The target is a DUF4296 domain-containing protein from Cytophagales. Its binding site is helical, with nonpolar and aromatic side chains such as leucine, valine and tyrosine interspersed among charged ones. All structures here are predictions, and every binding outcome is computed from them, not measured.

Target sequence: MVEVLIEVHVLEAKVKKLYLSRDSSKVVYNHYEKMLFDDLGISQEQYTESLAFYVDQIDQMQGIYDQVVDSLLDRQKSGNVNSGNIN

Starting sequence of the 91-residue minibinder: PSAAELRRRAKAVIVEALIRSPREPGVDVNVIFEEAFEELEELIAEASGEAKKELKRLLQMVKTIHKKVKAIRKILSDLIDNGIISIDDLQ

The two are predicted to dock like this:
């Protein structure tokens, strides 16, 4: 679930940077979301069911979002220190 | 309405907000989550006893998730602006 959420939010952020209209952004996002789910080997229904499952386990959902944040901060830290030395 | 029905409706509100948020990149995430908070407050108002306590806890946890979604959006915006994440695959 963490990896799926990372990819979904990355896609959202990329589409937002295209500076399209609201309607065009929605169309572009939906197009690439379909490709993303196909690449991950999941359906829209499986994604929705996974969200519903974690809403029943909302403490776990918070933990999942914490892991998404931590993963993205690690990418930022690694990228920012590529000119230096980092583990 | 029964405690089970109120919980089911609350779950649907939350799932909808989480699905809608990335699918509407041109919409402010605060608007999406604030609409969800209003719907949850209405369900809390209908609830009593233990169900009301459960729904209030759920609302607070969703508010925490909202803050994390905002942090995620900020981090990703910075990663793209700094060139760490490329958008060439969309163009």
């Amino acid at each position: 679930m963490v990896e799926v959420l990372i990819e979904v939010h990355v896609l959202e952020a990329k589409v937002k940077k295209l500076y399209l209209s609201r309607d065009s952004s929605k169309v572009v996002y939906n197009h690439y979301e379909k490709m993303l789910f196909d690449d991950l080997g999941i359906s829209q229904e499986q994604y929705t069911e996974s969200l519903a499952f974690y809403v029943d386990q909302i403490d776990q959902m918070q933990g999942i979002y914490d892991q998404v944040v931590d993963s993205l901060l690690d990418r930022q830290k690694s990228g920012n220190v590529n000119s230096g030395n980092i583990n | 309405p029964s405690a089970a029905e109120l919980r089911r409706r609350a779950k649907a509100v939350i799932v909808e907000a989480l699905i809608r948020s990335p699918r509407e990149p041109g919409v402010d995430v605060n608007v999406i989550f604030e609409e969800a908070f209003e719907e949850l407050e209405e369900l809390i108002a209908e609830a009593s006893g233990e169900a009301k306590k459960e729904l209030k806890r759920l609302l607070q946890m969703v508010k925490t998730i909202h803050k994390k979604v905002k942090a995620i959006r900020k981090i990703l915006s910075d990663l793209i602006d700094n060139g760490i994440i490329s958008i060439d695959d969309l163009q």

The binder meets the site through its first and third helices and the loop following each. Every round mutates the parent sequence, meaning the best design so far. Target residues are labelled as such; all others are the binder's.

Given leucine in place of Pro25, the model expects essentially unaltered binding. This loop position keeps its contacts with target Glu12, Val15 and Ser25 and now also reaches target Lys16 and Tyr29. The extra reach brings no net gain, and proline stays.

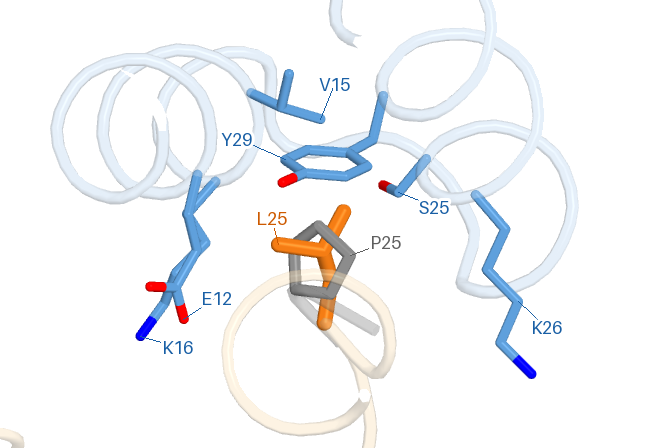
Leucine in place of Pro25 near target Glu12, Val15 and Tyr29, with the old side chain gray, the new one orange and target residues blue. Dashes in these pictures mark polar contacts in a single prediction; the text counts only contacts that most of the models share.

With valine in place of Ile19 and aspartate in place of Leu90, the binder is predicted to bind less tightly. In the first helix, the shorter valine only grazes target Thr48 and Leu51, where isoleucine rested. In the terminal loop, leucine lay against target Lys14, Val15, Leu18 and Tyr32, whereas aspartate finds no lasting partner. Either loss of nonpolar packing could be responsible, and both mutations are dropped.

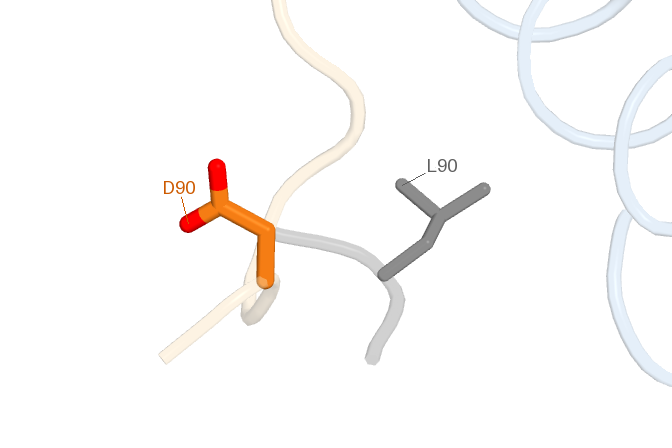
Aspartate in place of Leu90, with the old binder overlaid on the new pose and no target residue near enough to draw.

For predicted binding, arginine in place of Leu18 is detrimental. This first-helix position still touches target Leu51 and Tyr65, and even gains a hydrogen bond to the tyrosine. The cost of placing a charge among nonpolar groups probably outweighs that bond, so leucine remains.

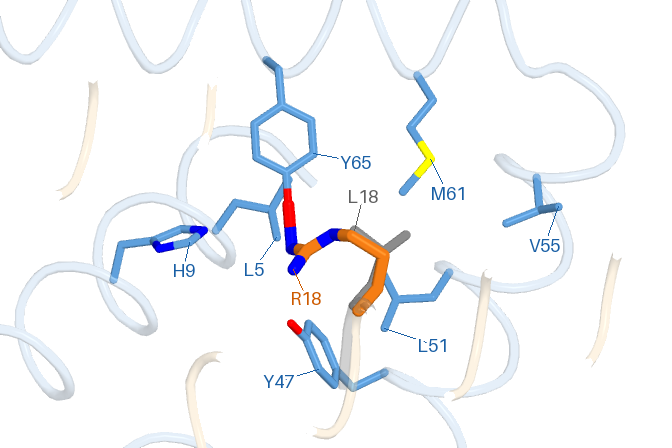
Arginine in place of Leu18, near target Leu51, Val55, Met61 and Tyr65.

Placing asparagine at Lys68 and leucine at Gln91 is neutral for modelled binding. In the third helix, asparagine trades lysine's salt bridge with target Asp66 for a hydrogen bond, keeps target Tyr65 and adds target Val69. The terminal residue merely brushes target Leu18 in either form. The salt bridge appears replaceable, but the parent sequence stands.

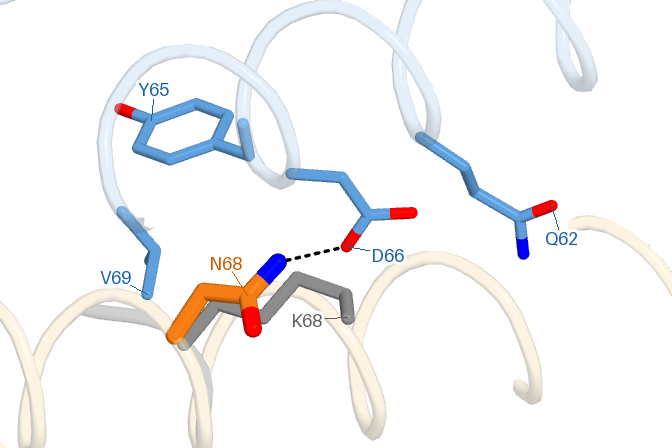
Asparagine in place of Lys68, beside target Tyr65, Asp66 and Val69.

Given glutamine in place of both Ile80 and Asp81, the model expects diminished binding. Isoleucine, late in the third helix, lay across target Ala13, Lys14 and Lys17; glutamine bonds to the alanine's backbone but loses the first lysine. The salt bridge from Asp81 to target Lys17 disappears, as does the hydrogen bond from Ser77. These lysines plausibly want both a nonpolar cover for their stems and an opposing charge. Neither mutation is kept.

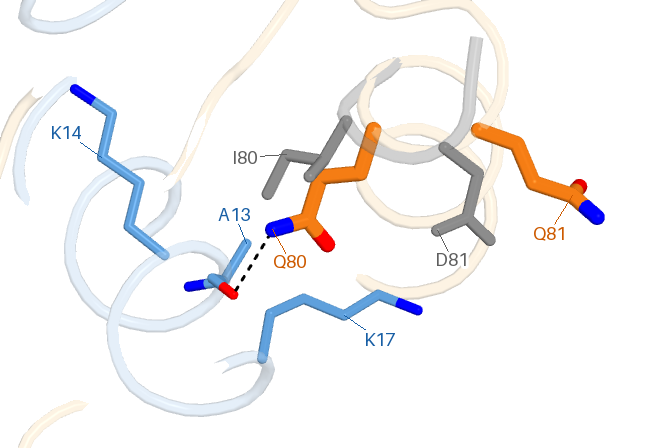
Glutamines in place of Ile80 and Asp81, beside target Ala13, Lys14 and Lys17.

With glutamine in place of Ile84, the binder should, by prediction, bind about as tightly as the parent sequence. This loop residue exchanges a contact with target Gly79 for a hydrogen bond to the backbone of target Gln76. The trade seems even, and isoleucine is retained.

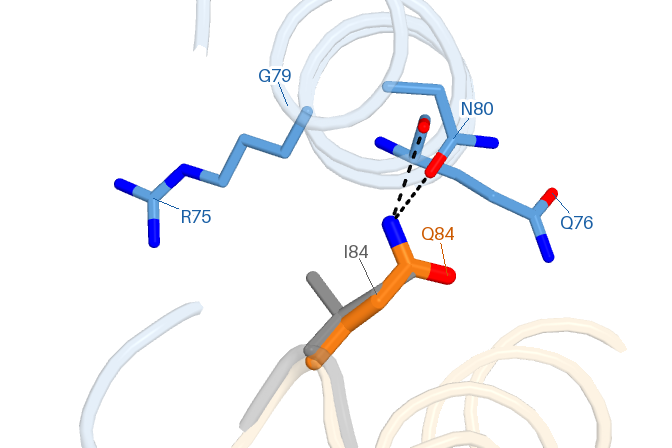
Glutamine in place of Ile84, near target Gln76 and Gly79.

For computed binding, leucine in place of Val69 together with glutamate in place of Leu76 is detrimental. Both lie in the third helix. The new leucine adds target His9 to its contact with target Tyr65. Glutamate keeps the old neighbors, target His9, Val10, Ala13 and Leu72, and bonds to the valine's backbone. Burying a carboxylate there is a likely penalty, although it is not tested alone. The pair is discarded.

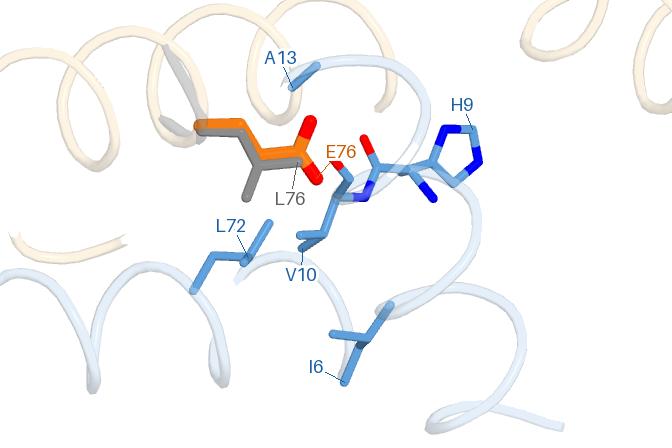
Glutamate in place of Leu76, among target His9, Val10, Ala13 and Leu72.

The change to proline in place of Thr64 and valine in place of Leu90 helps predicted binding. Proline, in the third helix, scarcely reaches target Gln62, which threonine touched. Valine gives up target Val15 but, unlike the earlier aspartate, stays against target Lys14, Leu18 and Tyr32, while Asp89 now also packs against that lysine. The contacts do not clearly explain the gain, and neither mutation can be credited alone. Both enter the parent sequence.

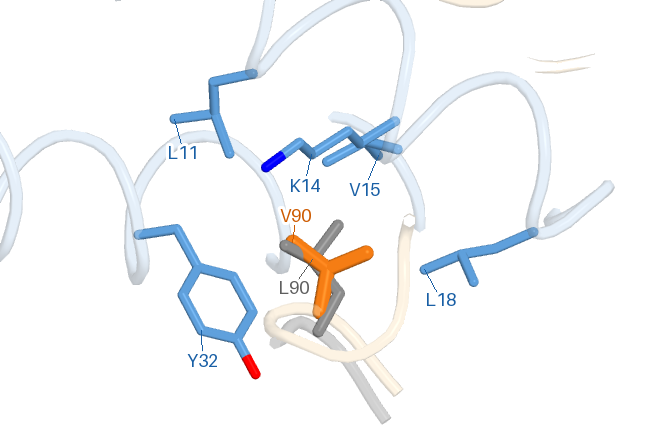
Valine in place of Leu90, near target Lys14, Leu18 and Tyr32.

Given proline in place of both Gly26 and Lys68, the model expects weaker binding. The loop proline picks up target Ser25. The helical proline keeps target Tyr65 but loses target Asp66 entirely, and Leu58 and Ile65 part from target Ile58. Since asparagine was tolerated at 68, the lost charge is an unlikely explanation by itself; a second proline in this helix, or a stiffened loop, may disturb the fit. Both are rejected.

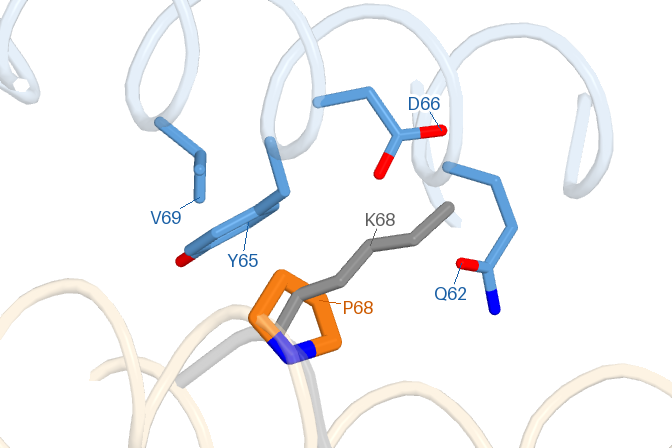
Proline in place of Lys68, near target Tyr65 and Asp66.

With threonine in place of Pro22, the binder is expected to bind more tightly. At the end of the first helix, proline touched target Val8, Glu12 and Tyr29. Threonine keeps the valine and tyrosine, swaps the glutamate for target His9, and hydrogen-bonds to the tyrosine. The backbone of Gly26 now bonds to target Glu12. A small side chain that both packs and offers a hydroxyl seems to suit this partly polar spot, and it joins the parent sequence.

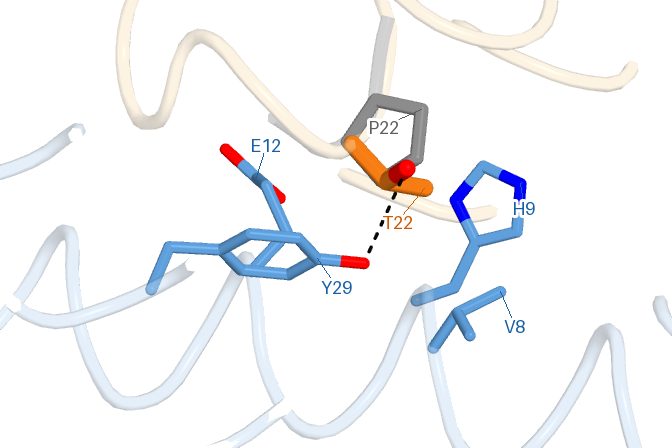
Threonine in place of Pro22, among target Val8, His9, Glu12 and Tyr29.

For modelled binding, tyrosine in place of Ile19 with leucine in place of Thr22 is severely detrimental. Tyrosine leaves target Leu51 and hydrogen-bonds to target Gln44. Leucine still meets target Val8 and His9 but loses both packing and bonding with target Tyr29. Each larger residue thus gives up a contact that may matter, and neither is adopted.

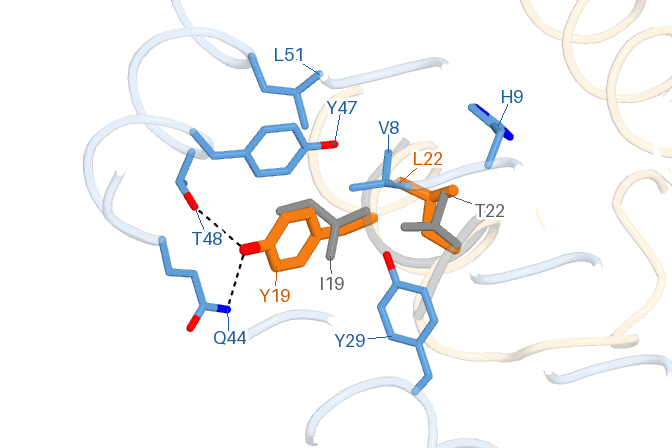
Leucine in place of Thr22 and tyrosine in place of Ile19, near target Val8, Tyr29, Gln44 and Leu51.

Introducing leucine in place of Glu24 and arginine in place of Ile72 hurts predicted binding greatly. The loop residue touches target Lys26 as before. Ile72, in the third helix, sat among target His9, Tyr65, Val68, Val69 and Leu72; arginine hydrogen-bonds to the histidine but loses the leucine. A long, charged side chain in this mostly hydrophobic pocket is the likelier culprit. The parent sequence is unchanged.

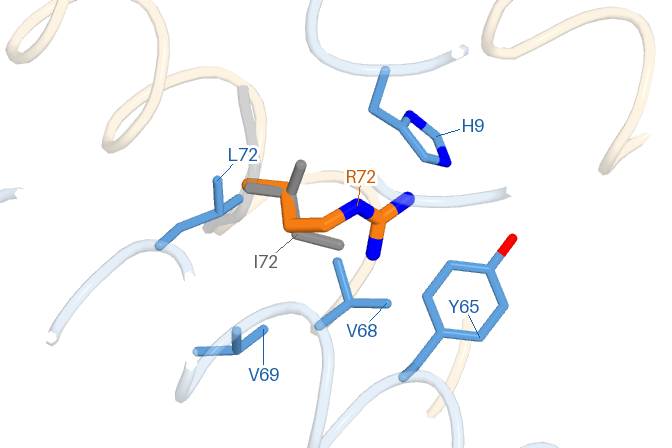
Arginine in place of Ile72, among target His9, Tyr65, Val68, Val69 and Leu72.

Given glutamine in place of Asp78, the model expects much the same binding. This third-helix residue goes from skimming target Gln76 to hydrogen-bonding with it. Such a peripheral bond may do little more than replace one to water, and aspartate stays.

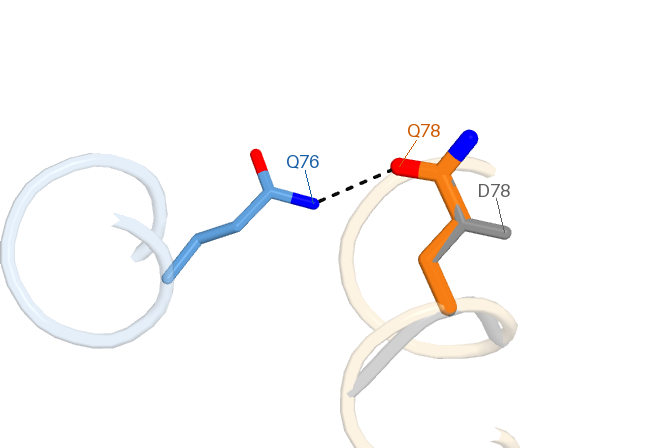
Glutamine in place of Asp78, beside target Gln76.

With aspartate in place of Val27 and glutamate in place of Ile72, the binder is predicted to hold the target less tightly. The loop aspartate turns a packing contact with target Arg22 into a salt bridge. Glutamate bonds to target His9 but abandons the rest of the pocket. Both charges have now fared poorly at 72, each alongside another mutation, which suggests a need for nonpolar character. This pair is set aside.

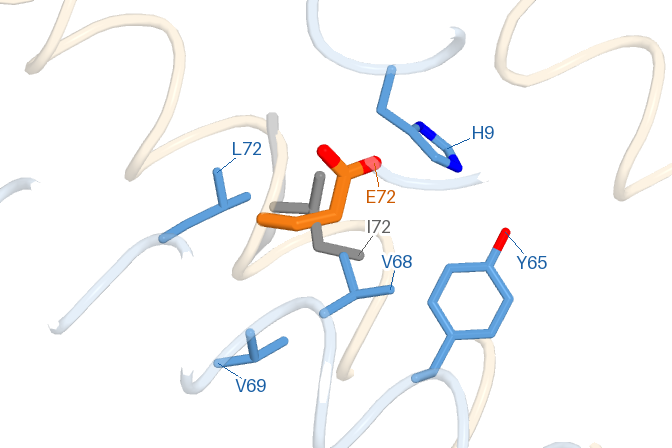
Glutamate in place of Ile72, near target His9, Tyr65, Val68, Val69 and Leu72.

For computed binding, lysine in place of Arg57 with phenylalanine in place of Lys68 is neutral. These third-helix positions lose their salt bridges to target Asp59 and Asp66, respectively, while the ring lies against target Tyr65, Asp66 and Val69. Added packing may compensate, or the bridges may contribute little. The parent sequence is retained.

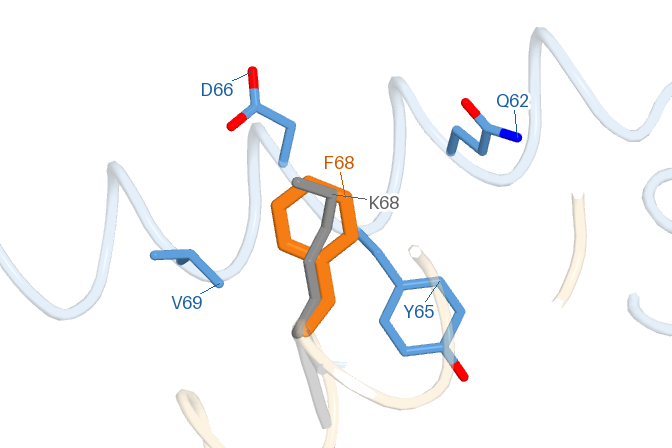
Phenylalanine in place of Lys68, beside target Tyr65, Asp66 and Val69.

Putting phenylalanine in place of Arg73 hurts predicted binding. The ring still touches target Glu12 from the third helix but cannot form arginine's salt bridge, and the backbone bond from Gly26 to that glutamate also goes. The carboxylate probably needs these polar partners, so arginine remains.

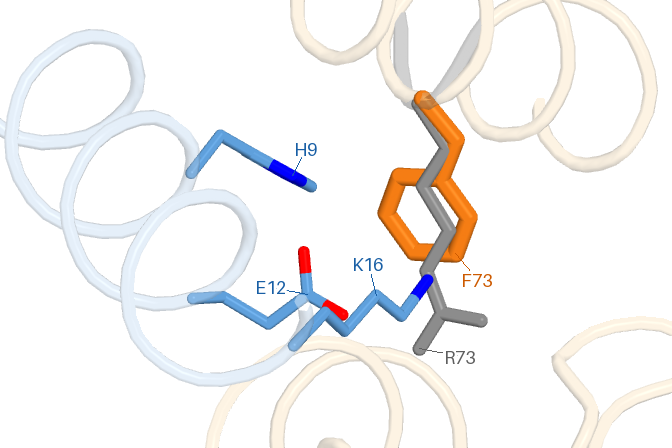
Phenylalanine in place of Arg73, near target His9, Glu12 and Lys16.

The best design carries threonine in place of Pro22, proline in place of Thr64 and valine in place of Leu90. Its interface is modelled with confidence, and its predicted binding is far better than that of the starting design.

Final sequence: PSAAELRRRAKAVIVEALIRSTREPGVDVNVIFEEAFEELEELIAEASGEAKKELKRLLQMVKPIHKKVKAIRKILSDLIDNGIISIDDVQ

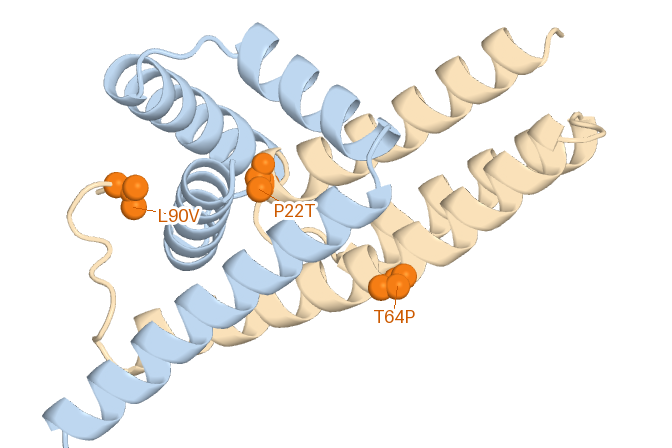
The final complex, with the target pale blue, the binder pale orange and side chains that differ from the start as orange spheres.

For this target, the predictions favor nonpolar side chains along both binder helices: Leu18 and Ile19 against target Leu51, Ile72 in the pocket around target Tyr65, Leu76 over target Val10 and Ala13, and Ile80 across the neighboring lysines. Valine at 90 continues this packing into the tail. Of these, only Leu18 is tested alone.

The clearest polar preferences are threonine at 22, bonding to target Tyr29, and arginine at 73, pairing with target Glu12; Asp81 may similarly serve target Lys17. Positions 25, 57, 68, 78, 84 and 91 tolerate some substitution. The predictions argue against charges at the nonpolar positions, even when they gain a hydrogen bond, and against the combinations of larger residues at 19 and 22 or prolines at 26 and 68.